# Mutations in a minibinder against [Ribosomal protein bS18]-alanine N-acetyltransferase

The target was a bacterial [Ribosomal protein bS18]-alanine N-acetyltransferase.

Target sequence: MIIYREMVAFDLGAVQAMERAVYPDDAWSLAQFKEELAGVPRSRFYIVACEGQAIVGYAGIAITQDVADIHTLTVTPKYRRRGIGKELLRQIEGWAIEKGALSLMLEMRVENSEAEPLYEAAGYEAISERKHYYGTGVHAIIMKKMVHYEK

Starting binder sequence: DEEEDEEELRFALRLVYRRLFASRGSRPEFVARDVLEVAREFGMSLEEFVEEFRRYDPDSLDRLLAALEEALQ

All structures and binding outcomes reported here were computed, and none was measured.

## Helix 1 and its neighbouring loop

The mutant combining binder Arg19 to Phe and Arg63 to His was predicted to bind about as tightly as its parent, the starting design, which was retained. Phe19 gave up a hydrogen bond to the backbone of target Tyr133 but lay against that residue and target Glu107, Ala140 and Ile142. His63 replaced salt bridges to target Glu35 and Glu36 with a hydrogen bond to Glu35. Added packing may have offset the weaker polar contacts.

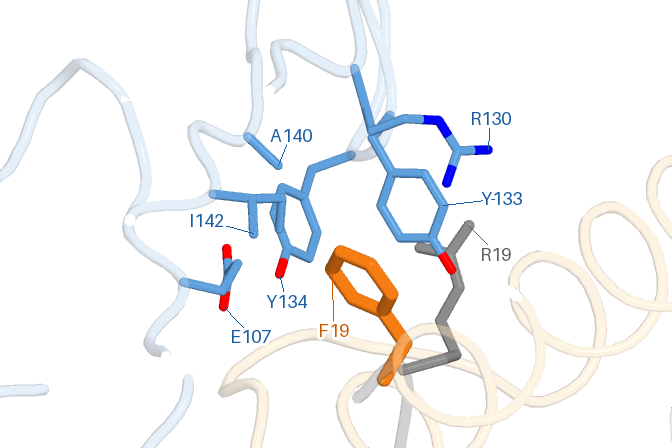
Binder Arg19 to Phe near target Glu107, Tyr133 and Ile142, with the old side chain gray, the new one orange and target residues blue. In every panel, a dashed line is a polar contact in that particular model; only those that persist from model to model count as bonds in the text.

Incorporating Ala22 to Glu and Tyr56 to Phe was predicted to reduce affinity, and both were discarded. Ala22 had lain at the edge of target Glu107 and Tyr133, and Tyr56 against target Thr64. The mutant could not be placed reliably on the target, so repulsion between the new glutamate and target Glu107 remained a conjecture.

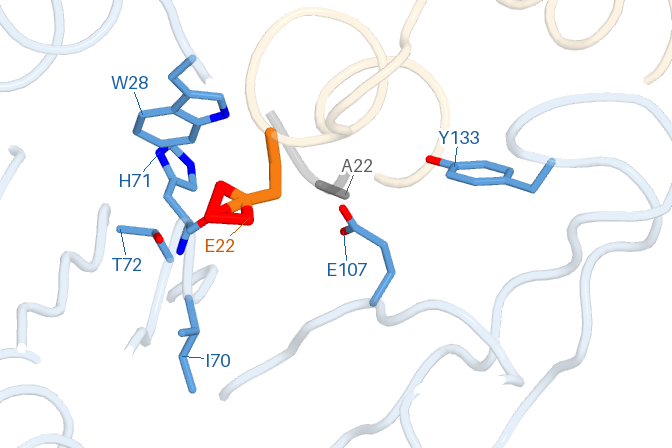
Binder Ala22 to Glu, with target Trp28, His71, Glu107 and Tyr133.

Together, Tyr17 to Gln, Arg19 to Trp, Arg24 to Trp and Gly25 to Asp strongly reduced predicted affinity, leaving the parent in place. Tyr17 had hydrogen-bonded to target His71 and Arg19 to target Tyr133. Arg24 had formed a salt bridge with target Glu19, while Gly25 grazed target Asp26. No dependable model of the complex emerged, and the loss could not be traced to one mutation.

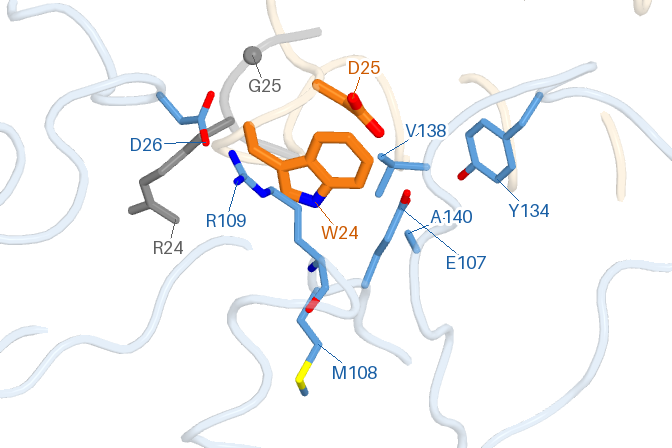
Binder Arg24 to Trp and Gly25 to Asp, with target Asp26, Arg109 and Tyr134.

## Helix 1 on the target strands

The mutant with Arg14 to Trp, Tyr17 to Asn, Phe21 to Tyr and Ser23 to Asn was predicted to bind better and became the parent. Arg14 had formed a salt bridge with target Asp69, whereas Trp14 rested on Asp69 and the nonpolar target residues Met105 and Ile142, a plausible seat for a broad ring. Tyr21 stayed against target Glu36 and His71 and added hydrogen bonds to target Arg44 and, through its own backbone, Trp28.

Asn17 lost the tyrosine's contacts with target Asp69 and His71, Asn23 no longer leaned on target Tyr134, and binder Arg24 lost its salt bridge to target Glu19. The gains at positions 14 and 21 may have outweighed these losses, although neither was tested alone.

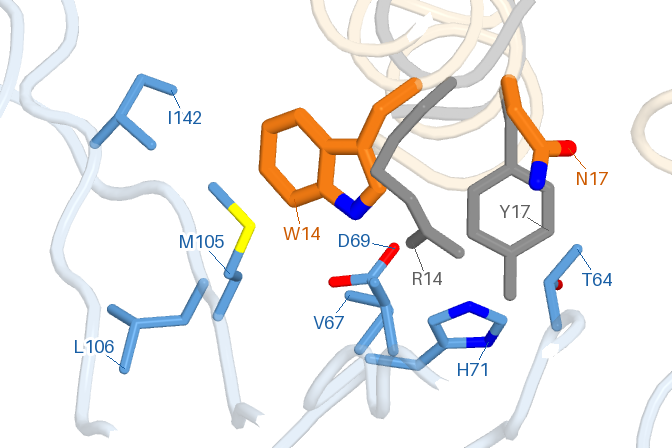
Binder Arg14 to Trp and Tyr17 to Asn, with target Thr64, Asp69, His71, Met105 and Ile142.

Arg19 to Gln with Arg55 to Met appeared inconsequential for predicted binding and was not carried forward. Gln19 reproduced the arginine's hydrogen bonding and packing with target Tyr133, suggesting that these did not require a charge. Position 55 only brushed target Gln65 with either side chain.

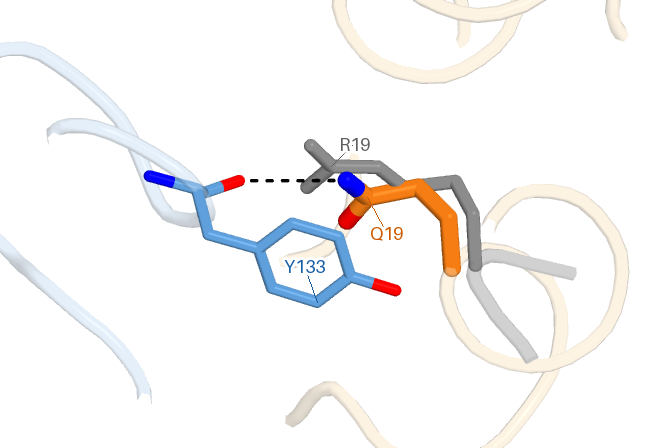
Binder Arg19 to Gln beside target Tyr133.

The mutant with Arg18 to His and Arg63 to Lys was expected to bind far more tightly, and it became the parent. Arg18 had formed salt bridges with target Asp69 and Glu107, while His18 hydrogen-bonded to both and lay against them. Lys63 kept the salt bridge to target Glu35 but not to Glu36. Binder Phe11 also settled onto target Ile142 and binder Ala22 onto target His71, while Tyr21 shifted toward target Glu35 and lost its bond to Arg44. The compact histidine may have let helix 1 seat better, but its effect was not separated from the lysine's.

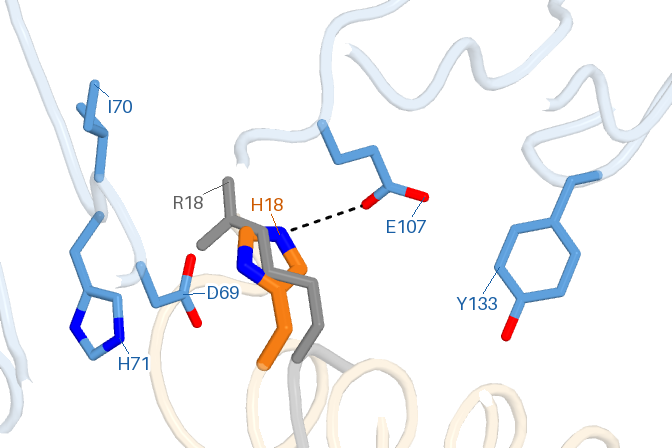
Binder Arg18 to His, with target Asp69, His71 and Glu107.

## The loop and helix 2

Incorporating Arg24 to Phe and Arg33 to Met was predicted to reduce affinity, so the parent was kept. In this parent, Arg24 again formed a salt bridge with target Glu19, hydrogen-bonded to target Thr72 and lay along target Tyr23, Asp26 and Trp28. Phe24 could make neither polar interaction and touched only target Asp26 and Tyr134. Met33 lost the arginine's hydrogen bond to the backbone of target Tyr133. Either loss could have contributed.

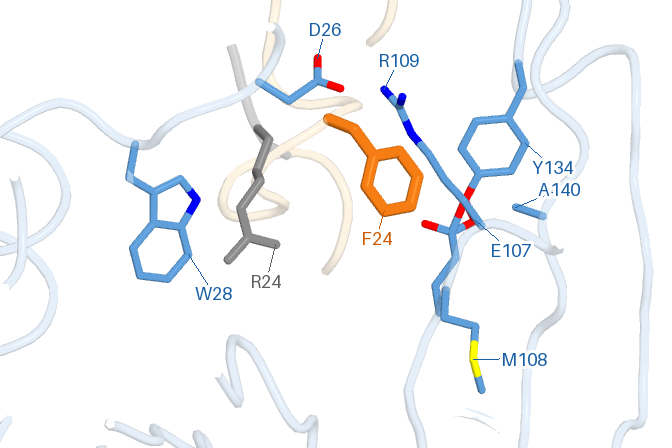
Binder Arg24 to Phe, with target Asp26, Trp28, Arg109 and Tyr134.

Leu15 to Phe with Phe30 to Leu was an affinity-neutral change in the modelled complex and was not adopted. Phe15 reached target Arg130, Tyr133 and Ile142, where the leucine had made little contact. Leu30 stayed on target Tyr133 but lost a backbone hydrogen bond to it and the contact with target Tyr134. The two effects may have cancelled.

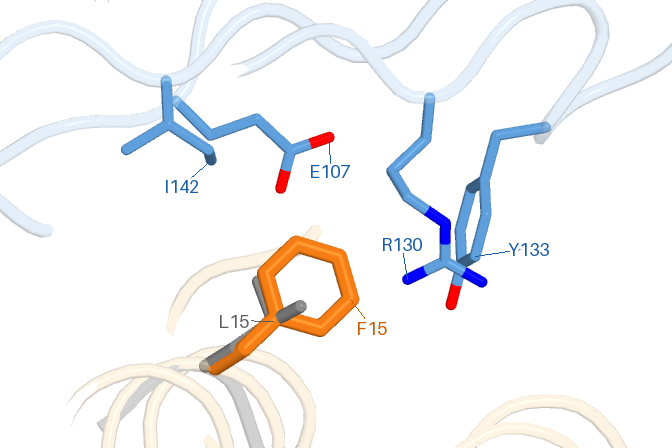
Binder Leu15 to Phe, with target Arg130, Tyr133 and Ile142.

The mutant with Trp14 to Tyr, His18 to Tyr, Phe30 to Trp and Asp57 to Asn was predicted to bind far worse and was rejected. It altered Trp14 on the target's Met105 patch, His18 between target Asp69 and Glu107, Phe30 on target Tyr133 and Tyr134, and Asp57 on target Thr64. Its placement was too uncertain to interpret, though a bulkier ring at position 18 may have fitted poorly between the acids.

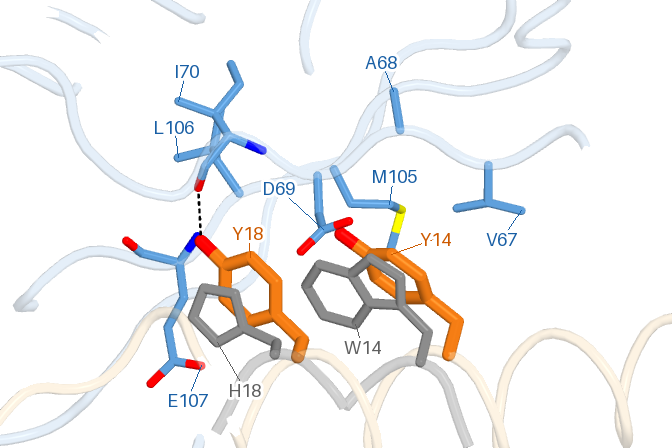
Binder Trp14 to Tyr and His18 to Tyr, with target Asp69, Met105, Leu106 and Glu107.

Arg24 to Tyr with Glu37 to Arg appeared highly detrimental to predicted binding, and neither was kept. Tyr24 lay against target Asp26, Arg109 and Tyr134, without the arginine's bonds to target Glu19 and Thr72. Glu37 had formed a salt bridge with target Arg130, and Arg37 instead put a positive charge beside it. Turning attraction into repulsion probably compounded the loss in the loop.

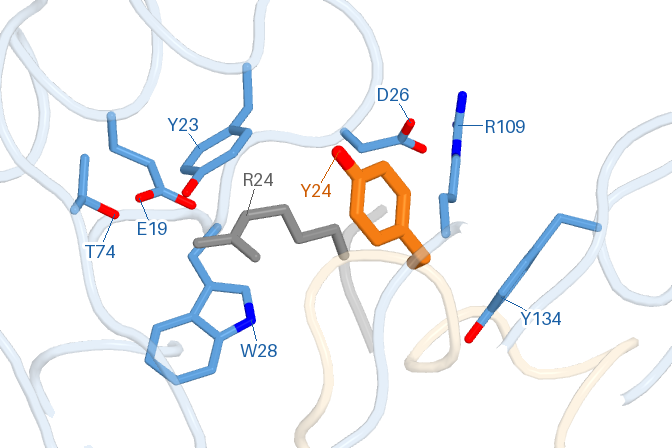
Binder Arg24 to Tyr, with target Glu19, Asp26, Arg109 and Tyr134.

## The flanking contacts of helices 2 to 4

The mutant with Arg55 to Tyr and Tyr56 to Asn was predicted to bind less tightly than the parent, which was retained. Position 55 remained marginal to target Gln65. Tyr56 had covered target Thr64 and Gln65, whereas Asn56 offered only a hydrogen bond from its backbone to Gln65. Loss of the ring's packing was a likely cause, although binder Arg33 also lost its bond to target Tyr133.

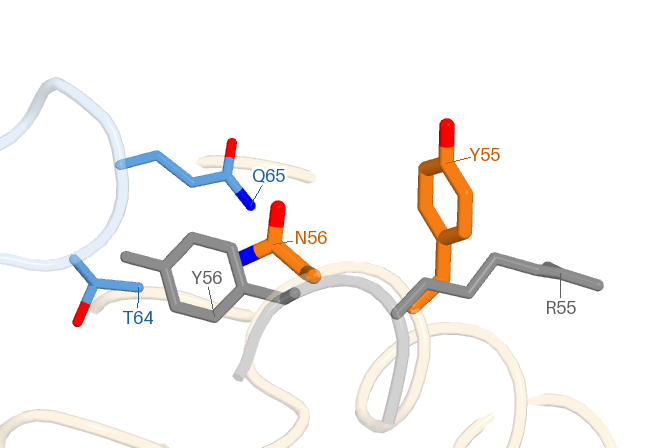
Binder Tyr56 to Asn and Arg55 to Tyr, with target Thr64 and Gln65.

Incorporating Tyr21 to Glu, Val31 to Leu, Asp59 to Glu and Lys63 to Val lowered predicted affinity, and the set was dropped. Glu21 gained a salt bridge with target Arg44 and stayed on target His71, but no longer touched target Glu35. Val63 abandoned the lysine's salt bridge to that same glutamate. Glu59 preserved the pairing with target Arg42, and position 31 made no lasting contact. Withdrawal from target Glu35 therefore seemed the likeliest cost.

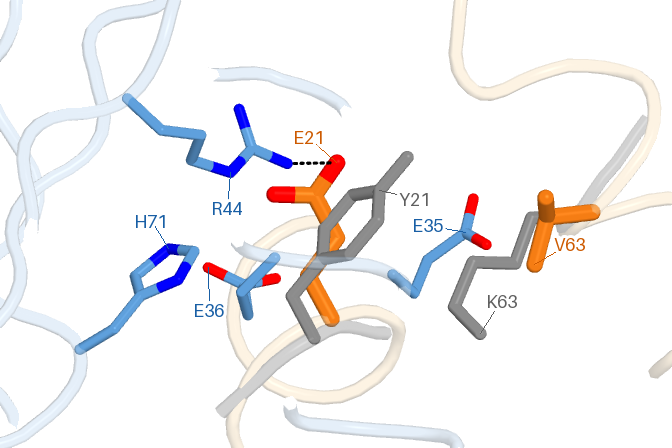
Binder Tyr21 to Glu and Lys63 to Val, with target Glu35, Glu36, Arg44 and His71.

In the modelled complex, Asn17 to Asp with Glu37 to Arg was an affinity-reducing change, and the parent stood. Asp17 gained a hydrogen bond to target Thr64, which the asparagine had only approached. Arg37 lost the salt bridge with target Arg130 and found no stable partner. Both mutants carrying this charge reversal fared worse, suggesting that an acid suited position 37.

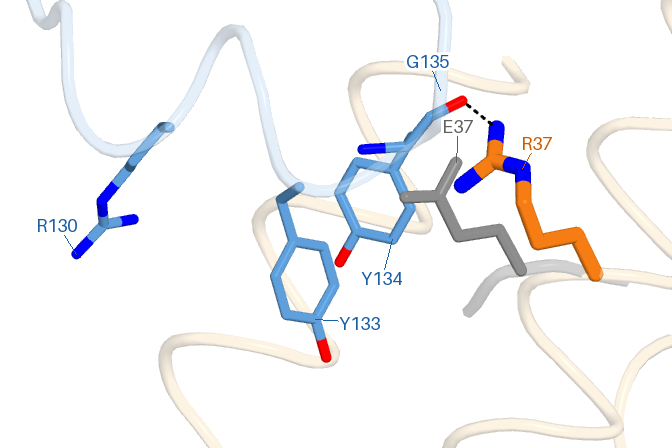
Binder Glu37 to Arg, with target Arg130, Tyr133 and Tyr134.

## Binder positions 23 and 24

The mutant with Arg24 to His and Arg33 to Leu was predicted to bind worse and was set aside. His24 still touched target Tyr23 and Asp26 but made no bond to target Glu19 or Thr72, perhaps because it lacked arginine's reach and charge. Leu33, like the earlier methionine, lost contact with target Tyr133. The two effects again could not be separated.

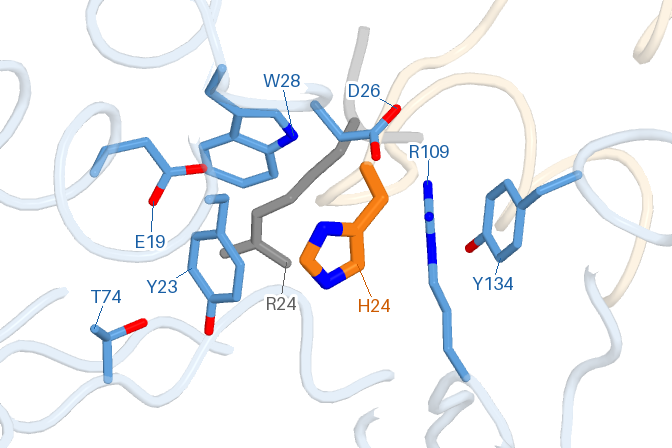
Binder Arg24 to His, with target Glu19, Tyr23, Asp26 and Trp28.

Asn23 to Gln with Leu72 to Ala appeared beneficial to predicted binding, and this mutant became the parent. Asn23 had only skimmed target Tyr134. The longer Gln23 lay against target Tyr133 and Tyr134 and hydrogen-bonded to the Tyr133 backbone, while binder Arg33 lost its own bond there. Binder Asn17 gained a hydrogen bond to target Thr64. Binder position 72 had no steady contact before or after, making Gln23 the likelier contributor, though an indirect effect of Ala72 was not excluded.

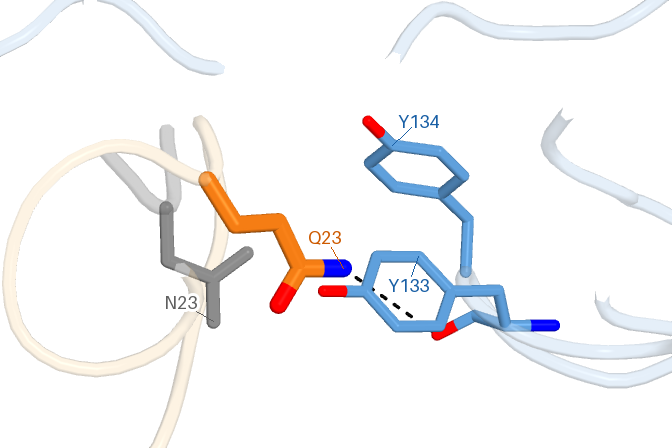
Binder Asn23 to Gln, with target Tyr133 and Tyr134.

The mutant with Trp14 to Leu, Arg19 to Trp, Arg24 to Tyr and Tyr56 to His was expected to bind far less tightly, and it was not adopted. It replaced the side chains facing target Met105, Tyr133, Glu19 and Thr64, respectively. No trustworthy binding arrangement was obtained, so their individual effects were unresolved.

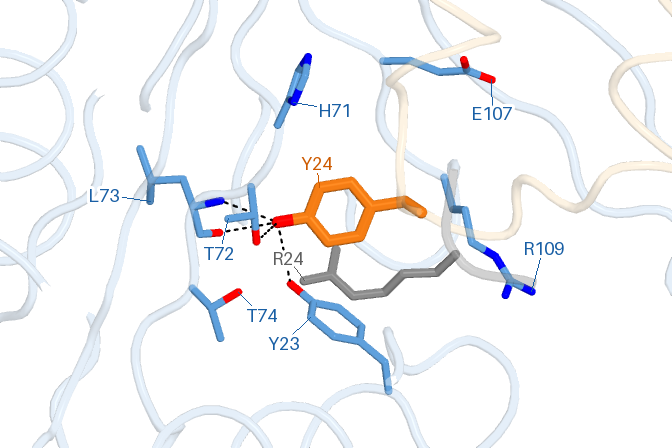
Binder Arg24 to Tyr, with target Tyr23, Thr72, Glu107 and Arg109.

## The whole interface

The best design carried Arg14 to Trp, Tyr17 to Asn, Arg18 to His, Phe21 to Tyr, Ser23 to Gln, Arg63 to Lys and Leu72 to Ala. It was predicted to bind far better than the starting design, with a confidently modelled interface.

Final binder sequence: DEEEDEEELRFALWLVNHRLYAQRGSRPEFVARDVLEVAREFGMSLEEFVEEFRRYDPDSLDKLLAALEEAAQ

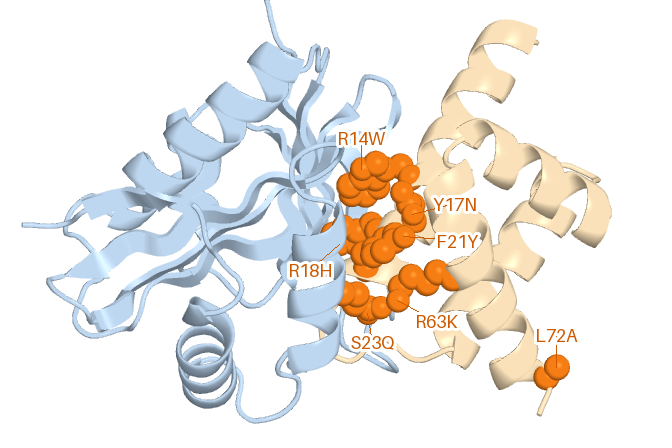
The final complex, with the target pale blue, the binder pale orange and side chains differing from the start shown as orange spheres.

The predictions favored an interface carried by helix 1 and the following loop, with the caveat that no mutation was tested alone. Binder Phe11 and Trp14 supplied large nonpolar faces for target Met105 and Ile142, His18 a compact hydrogen-bonding partner for target Asp69 and Glu107, and Tyr21 a ring against target Glu35 and His71. In the loop, the models favored Gln23 reaching target Tyr133 and Tyr134, and a long, positive Arg24 near target Glu19 and Thr72.

On the flanks, they favored Tyr56 over target Thr64, a polar or positive residue at binder position 63 for target Glu35, and acids at binder positions 37 and 59 for target Arg130 and Arg42. Binder position 19 tolerated Phe or Gln. The binder changes to avoid, each seen only in mutants with weaker predicted binding, were rings at position 24, smaller residues in place of Trp14, Tyr at 18, Trp at 19, acids at 21 or 22, Arg at 37, Val at 63 and replacement of Tyr56.